Mutating an antibody Fv against a PrcB C-terminal domain

The target is a PrcB C-terminal domain-containing protein from Micromonospora.

Target sequence: MSRSPGRIANFRTLYHGQATVGAPTRFGLFLIRRSGSWANEWAAINAERRPAPPPPLVDLAHETVVVLAVGTRAHLGYDVTIEDVTVQGSTLVVTGVERRPVDGVMLDTACSPVHIVAARFGPEAFEDMLLNLRIKPADVSDLTM

Starting Fv, with VH and VL each numbered sequentially: VH: QVQLQESGPGLVKPSETLSLTCTVSGFSITGKVLHWVRQAPGKGLEWLGVINSEGLTDYNTPFTSRLTISVDTSKNQFSLKLSSVTAADTAVYYCARSKRSALVHWGQGTLVTVSS VL: EIVLTQSPDFQSVTPKEKVTITCRASQSVDYNLHWYQQKPDQSPKLLIKHADELVSGIPSRFSGSGSGTDFTLTINSLEAEDAATYYCQQGFTNISTFGQGTKLEIK

The two are predicted to dock like this:
């Protein structure tokens, strides 16, 4: 019999899009629990934007900022989305989907997909984390062309 | 007292499957992140893969076609199988447990020799 | 894959001298960089976690510094027992890697 998957944490999107061209290349899953660190991450993501947008408000006493970045890709059309945040015992498991462009629609302009959420889980609810990243083709239901 | 102990055959024939088990005492592997690392004689450390107690795995790229890591929480054990071995797979194999990516507990290691 | 490159590969050192070992990552790992000591026929031992946090029970002559891509392990006054191979390790997201190692010998 399969075991229970653990407790799903509620979360809300703080930012979903692209890091600024020229920002440091990053791939991975990051947790931010301090306001200084959040401000620095927000500034890095938006380094080339004018005017600089203010960081979204986060209640770091009750929320943790979760950043999923898939690094710089050579073409437009990539996206990354956090779909689930689960706390199992002492491990945080973040499930994400990277969507990749299909052949014939790739543009030769780099992108740096990122998804940032505020997740509601208690401080020190876990000692480790893993990323479960799934790769899927781009969804053609995006009809805003 | 925390202990991780690797066990399995010390000699494996080429083309066969290397199989090891890590038995853990002193903590429950439920909710923990667990690793296999190896070291060929005279060489550096090579990370092989990771598993959690729910069976989520990830493997070092060269091993994705040959390596399987599994977990048995009822026995407080996790295991490694490496198929189609060659002499290049001769190494000391370590199991380990991480906390926030640092490998804080290590087994003693077990030498596996691949030889006809 | 995140590649860690250590320098030097090898160093012969006089007791009491300061030793510096570097580790460079091919992409930022923030502070997720750890240092291990391995003596012959022993398991690796964690010395420094998260770039600069000394592990309980490790002598204070060991220290670590750095963030992002460039990291340093320092032994401020080398003792004979510090002859060993030292490894850096990143565990940034699921996949971990080790540097190639730095062997220290006593002159």
């Amino acid at each position: 019999m399969s075991r229970s998957p653990g407790r799903i944490a509620n979360f809300r999107t703080l930012y979903h899009g692209q890091a600024t061209v020229g920002a440091p290349t990053r791939f991975g899953l990051f947790l931010i629990r301090r306001s200084g660190s959040w401000a620095n991450e927000w500034a890095a993501i938006n380094a080339e934007r004018r005017p600089a947008p203010p960081p979204p408000l986060v209640d770091l006493a009750h929320e943790t900022v979760v950043v999923l970045a898939v690094g710089t890709r050579a073409h437009l059309g990539y996206d990354v989305t956090i779909e689930d945040v689960t706390v199992q015992g002492s491990t945080l498991v973040v499930t994400g989907v990277e969507r990749r462009p299909v052949d014939g629609v790739m543009l030769d302009t780099a992108c740096s997909p990122v998804h940032i959420v505020a997740a509601r889980f208690g401080p020190e609810a876990f000692e480790d984390m893993l990323l479960n990243l799934r790769i899927k083709p781009a969804d053609v239901s995006d009809l805003t062309m | 007292q925390v202990q991780l102990q690797e066990s399995g055959p010390g000699l494996v024939k080429p083309s066969e499957t290397l199989s090891l088990t890590c038995t853990v005492s002193g903590f429950s592997i439920t909710g923990k992140v667990l690793h296999w690392v190896r070291q060929a004689p005279g060489k550096g450390l090579e990370w092989l893969g990771v598993i959690n107690s729910e069976g989520l795995t990830d493997y070092n790229t060269p091993f994705t076609s040959r390596l399987t890591i599994s977990v048995d929480t009822s026995k407080n054990q996790f295991s490694l199988k490496l198929s189609s071995v060659t002499a290049a797979d001769t190494a000391v194999y370590y199991c380990a447990r991480s906390k926030r990516s640092a490998l804080v507990h290590w087994g003693q290691g077990t030498l596996v020799t691949v030889s006809s | 894959e995140i590649v860690l490159t250590q320098s030097p590969d090898f160093q012969s050192v006089t007791p009491k001298e300061k030793v510096t070992i570097t580790c460079r990552a091919s992409q930022s790992v923030d502070y997720n960089l750890h240092w291990y000591q391995q003596k012959p026929d022993q398991s690796p031992k964690l010395l420094i976690k998260h770039a600069d946090e000394l592990v309980s029970g490790i002598p204070s002559r060991f220290s670590g510094s750095g963030s992002g891509t460039d990291f340093t392990l320092t032994i401020n006054s080398l003792e004979a027992e510090d002859a060993a191979t030292y490894y850096c390790q990143q565990g940034f997201t699921n996949i971990s890697t080790f540097g190639q190692g730095t062997k220290l010998e006593i002159k």

All structures and binding outcomes here are computer predictions rather than measurements.

1. VH N52S+R97K ranks higher than the starting design and becomes the reference, the best design so far, on which the next trial builds. In CDR-H2, the shorter serine only grazes target L130, where asparagine rested against it. In CDR-H3, lysine preserves arginine's salt bridge to target E127. Hydrogen bonds also appear from VH K32 to target S90 and from the VH K99 backbone to target D128. Either mutation could be responsible for the gain.

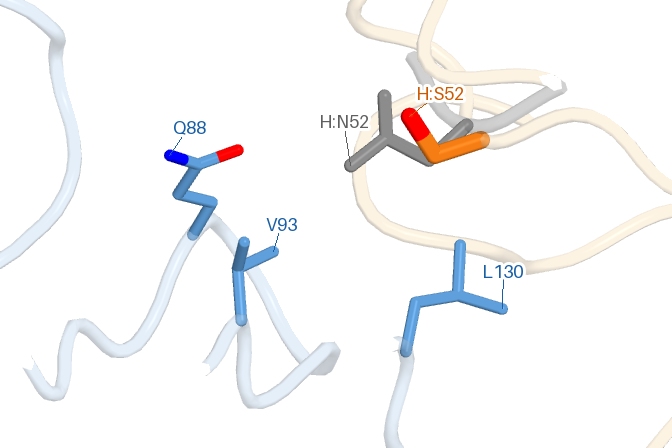
VH N52S near target Q88, V93 and L130, with the old side chain gray, the new one orange and target residues blue. Only one of the repeated predictions is pictured each time, with dashes for its possible hydrogen bonds; a bond that most other predictions lack is treated as absent in the text.

2. VH S101G + VL S28D is predicted to boost binding, and both mutations carry forward. VH 101 hydrogen-bonds to target D128 through its backbone, so removing the side chain leaves that bond intact. In CDR-L1, serine hardly reached target R26, whereas aspartate lies against it and forms a salt bridge. Pairing those charges is a plausible benefit, though it cannot be separated here from the glycine's effect.

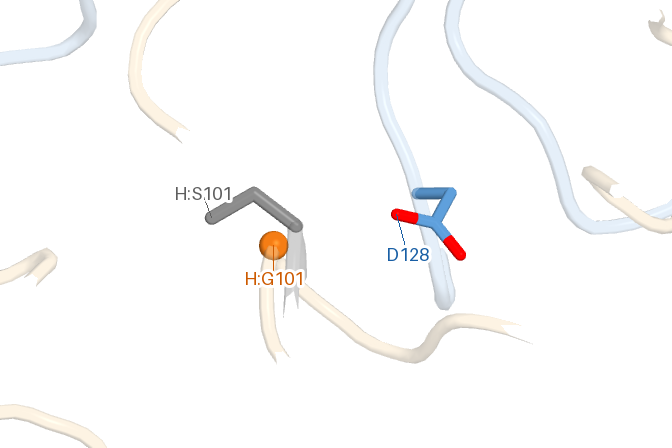
VH S101G beside target D128.

3. VH G101A ranks higher and becomes the reference. Alanine adds a methyl group and keeps the same backbone hydrogen bond to target D128, so the contacts do not explain the gain. Alanine is less flexible than glycine and may help steady CDR-H3.

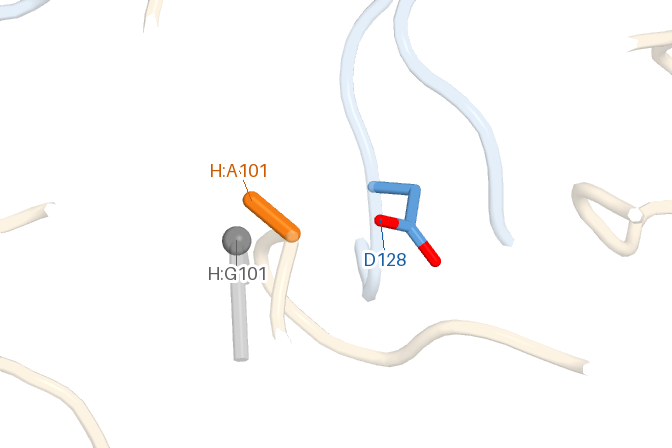
VH G101A next to target D128.

4. VH R100W+A101G + VL T93N is predicted to boost binding, and all three mutations enter the reference. Arginine at VH 100 held target E127 and D128 through its backbone. Tryptophan keeps those bonds, adds one to the target F126 backbone, and spreads its broad ring against target L31, R33, P123 and F126 through M129. Covering this partly hydrophobic patch is a likely source of the gain. The Fv shifts, with VH G101 still bonded to target D128. VL N93 gives up threonine's packing on target G28, L29 and L131 and its hydrogen bond to the L29 backbone.

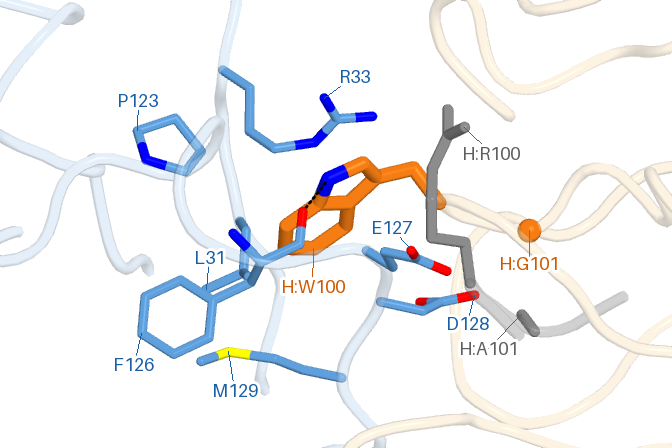
VH R100W+A101G among target L31, R33, P123 and F126 through M129.

5. VL D28S leaves predicted binding about the same, so the reference keeps its aspartate. Serine loses the salt bridge to target R26 and a hydrogen bond to target T25. Nearby, VL Y31 gains a hydrogen bond to target R33, while VL H50 loses one to target R34. The salt bridge looks dispensable in this setting, perhaps because VL D30 also pairs with target R26 in the reference.

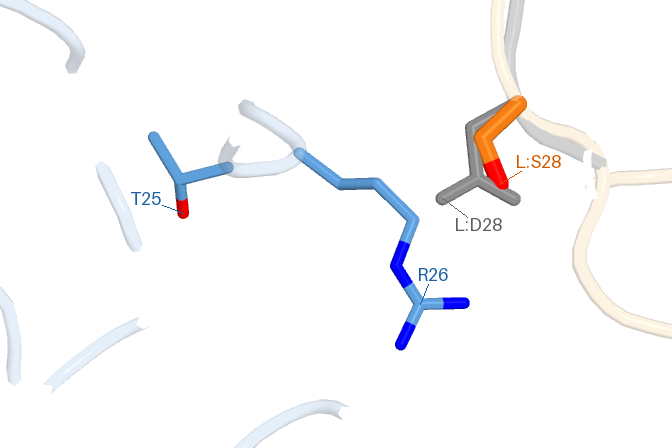
VL D28S with target T25 and R26.

6. With VH W100V + VL F92W, the design ranks far lower than the reference. Valine retains the backbone bonds at VH 100, but its short side chain lies only against target E127. The new tryptophan in CDR-L3 contacts target L31 and M129, where phenylalanine contacted R26 and F30, and the Fv shifts. Reaching part of the vacated patch from VL apparently does not replace the VH tryptophan, and may carry its own cost.

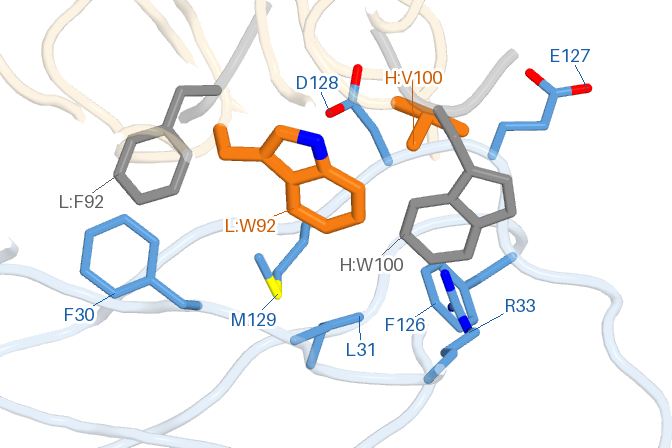
VH W100V + VL F92W with target F30, L31, R33 and F126 through M129.

7. VH W100R is predicted to diminish binding sharply and is dropped. Arginine still hydrogen-bonds to the target backbone at P123 and F126, but it loses the ring's extensive packing and brings a positive charge close to target R33. A new salt bridge from VH K32 to target E127 does not make up the difference. This single mutation isolates the tryptophan's value, and suggests that the patch favors a broad, uncharged surface over extra polar bonds.

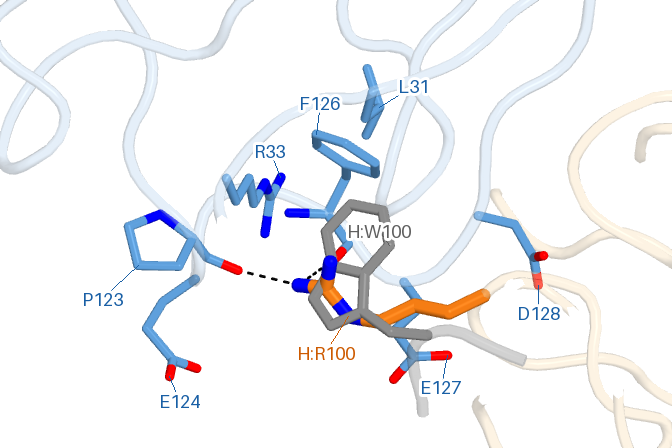
VH W100R amid target L31, R33, P123, E124 and F126 through D128.

8. VL E53S+N94S ranks far lower, leaving the reference in place. In CDR-L2, serine cannot replace glutamate's salt bridge to target R34. In CDR-L3, asparagine nestled against target L130 and L131 and hydrogen-bonded to the L131 backbone, while serine merely brushes L131. The Fv shifts and some VH contacts disappear as well. Both original side chains may help position the antibody, but their separate contributions are unknown.

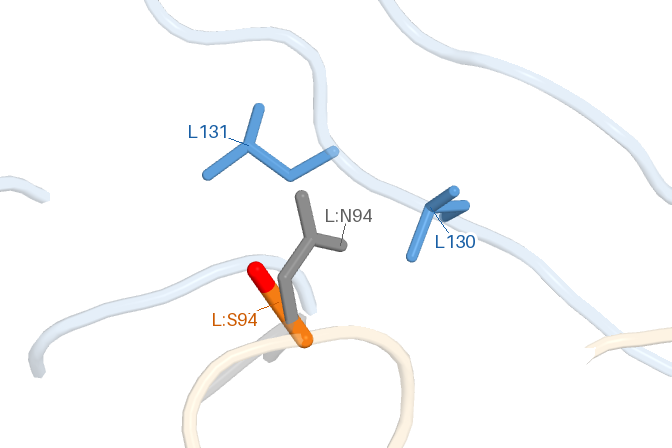
VL N94S by target L130 and L131, with the old binder overlaid on the new pose.

9. VH E54N+W100F is predicted to diminish binding greatly. Glutamate in CDR-H2 sat against target Q88 and G89 and hydrogen-bonded to the backbone and side chains of target S90 and T91. Asparagine trades that network for a hydrogen bond to Q88. At VH 100, phenylalanine covers much of tryptophan's patch but misses target P123 and M129, and has no ring NH to offer the F126 backbone. Either loss could explain the drop, and neither mutation is kept.

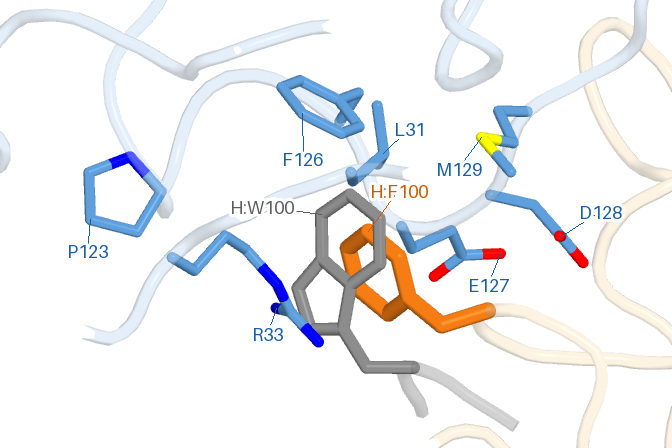
VH W100F against target L31, R33, P123 and F126 through M129.

10. The pair VH G101S + VL D28S ranks far lower and is set aside. VL S28 again loses the salt bridge to target R26, but that mutation alone made little difference in trial 5, which points to VH S101 or the combination. Serine keeps the backbone bond to target D128, yet VH V33 loses its packing on target M129 and the contacts around target S90 rearrange. Since alanine was favorable in trial 3, the trouble may be serine's hydroxyl, or tighter space now that VH 100 is tryptophan.

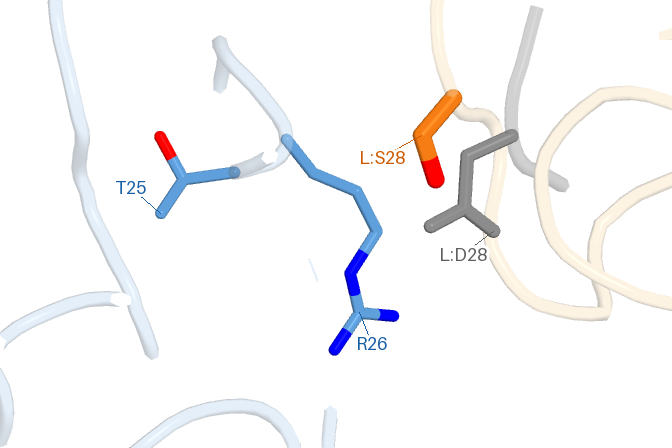
VL D28S alongside target T25 and R26.

11. VH K32H is predicted to diminish binding steeply, and the lysine stays. In CDR-H1, that lysine lay along target E127 while its backbone bonded to target S90. Histidine instead contacts target L130, and the Fv adopts a different pose. A long, positive side chain may suit the acidic E127 better than a compact ring does, though such a rearrangement makes any single cause uncertain.

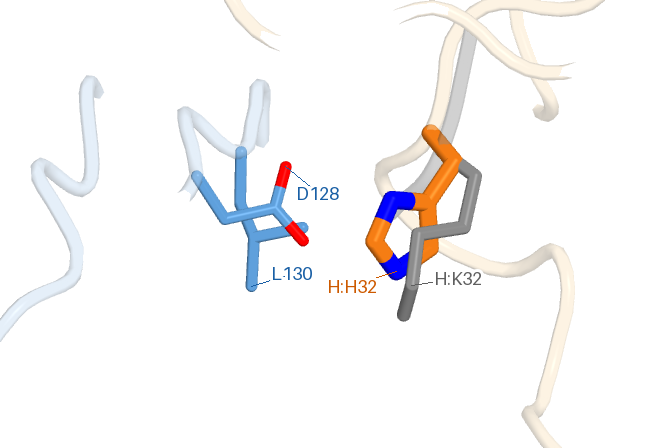
VH K32H with target D128 and L130, the old binder superimposed on the new pose.

12. VH L56F+W100M ranks far lower than the reference. Phenylalanine in CDR-H2 keeps leucine's contacts with target L130 and N132 but loses T91. Methionine still lies along target F126 through M129, yet no longer reaches L31, R33 or P123, and the Fv shifts. As with valine and phenylalanine at VH 100, hydrophobic character alone seems insufficient, although each was tried alongside another mutation.

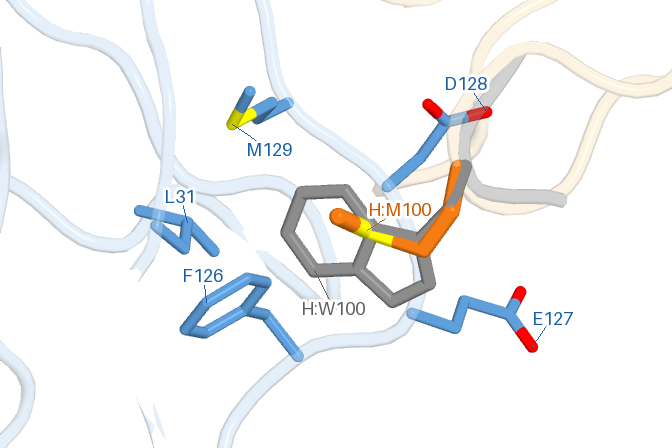
VH W100M near target L31 and F126 through M129, with the old binder overlaid on the new pose.

13. VH S52G+L56R + VL F92M is predicted to diminish binding by a wide margin and is not kept. Glycine loses serine's hydrogen bond to target T91 and its close fit against S90 and L130. Arginine puts a charge where leucine met target T91, L130 and N132, and makes only glancing contact. In VL, methionine holds on to target F30 but lets go of R26. The Fv shifts, and thinner packing at all three sites may contribute.

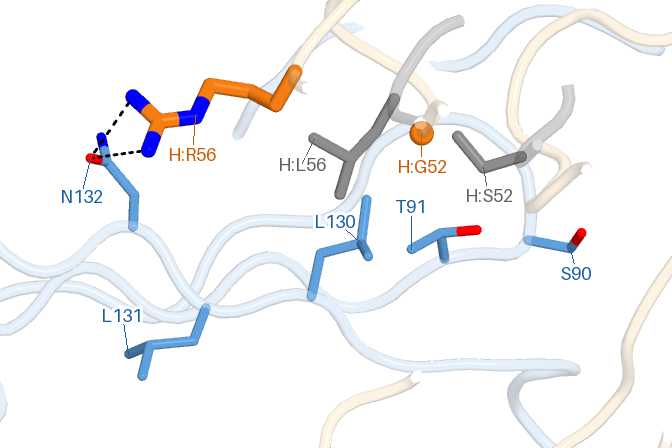
VH S52G+L56R with target S90, T91 and L130 through N132.

14. VL N32Y ranks lower, so the reference stands. This CDR-L1 asparagine only skims target R33, and the much larger tyrosine only skims target L31. The added bulk brings no substantial packing, but the contacts offer no clear reason for the decline.

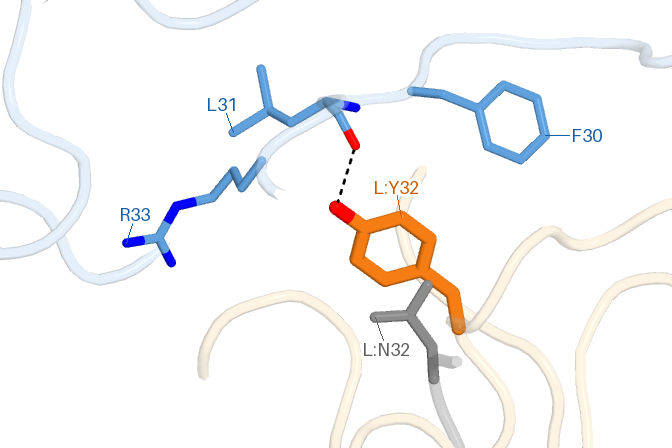
VL N32Y near target F30, L31 and R33.

15. VL N93R is predicted to diminish binding markedly and is discarded. Asparagine made only light contact with target L29, F30 and L131. Arginine presses against F30 and forms a salt bridge with target E41, but does so with the Fv in a different pose. These attractive local contacts may come at the expense of a better overall fit.

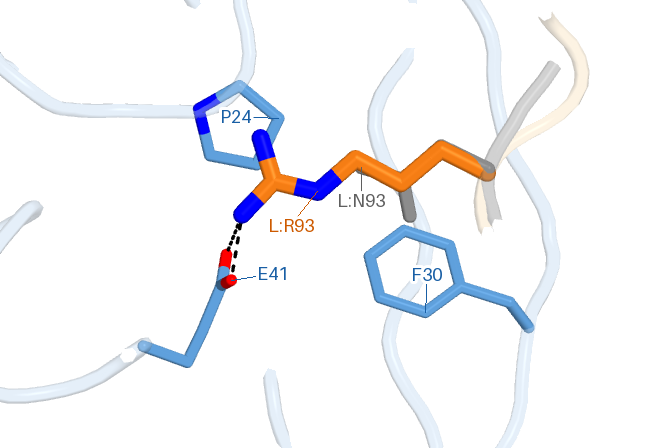
VL N93R with target P24, F30 and E41, the old binder superimposed on the new pose.

The best design overall comes from trial 4 and ranks far higher than the start, with a confidently predicted interface. It carries VH N52S+R97K+R100W+S101G and VL S28D+T93N.

Final sequence: VH: QVQLQESGPGLVKPSETLSLTCTVSGFSITGKVLHWVRQAPGKGLEWLGVISSEGLTDYNTPFTSRLTISVDTSKNQFSLKLSSVTAADTAVYYCAKSKWGALVHWGQGTLVTVSS VL: EIVLTQSPDFQSVTPKEKVTITCRASQDVDYNLHWYQQKPDQSPKLLIKHADELVSGIPSRFSGSGSGTDFTLTINSLEAEDAATYYCQQGFNNISTFGQGTKLEIK

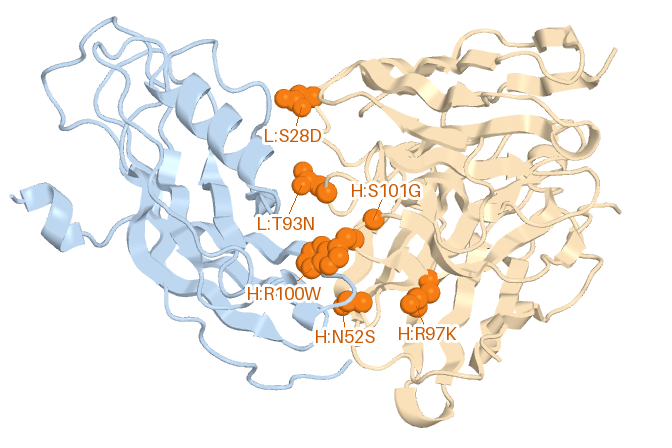
The whole final complex, with the target pale blue, the binder pale orange and side chains that differ from the start as orange spheres.

Against this target, the predictions most clearly favor tryptophan at VH 100, where a large aromatic ring covers the patch around target L31, P123, F126 and M129 and donates a hydrogen bond. Around it, they favor lysines at VH 32 and 97 facing target E127, and glycine at VH 101. Alanine there helped beside VH R100 but is untested beside tryptophan.

In CDR-H2, the favored design uses a small polar S52 and an acidic E54 to hydrogen-bond with the target's S90 and T91 loop, while hydrophobic VH L56 rests on target L130. On VL, acidic D30, D52 and E53 meet target R26 and R34, aromatic F92 lies on target F30, and the N94 amide bonds to the target L131 backbone. These preferences rest on modelled contacts and combined mutations, so they are less certain. The charge at VL 28 appears optional.

The predictions argue against smaller or positively charged residues at VH 100, serine at VH 101, histidine at VH 32, and trimming the polar side chains that anchor CDR-H2, CDR-L2 and CDR-L3. They also disfavor tyrosine at VL 32 and arginine at VL 93: a position that makes little contact does not necessarily benefit from a larger side chain.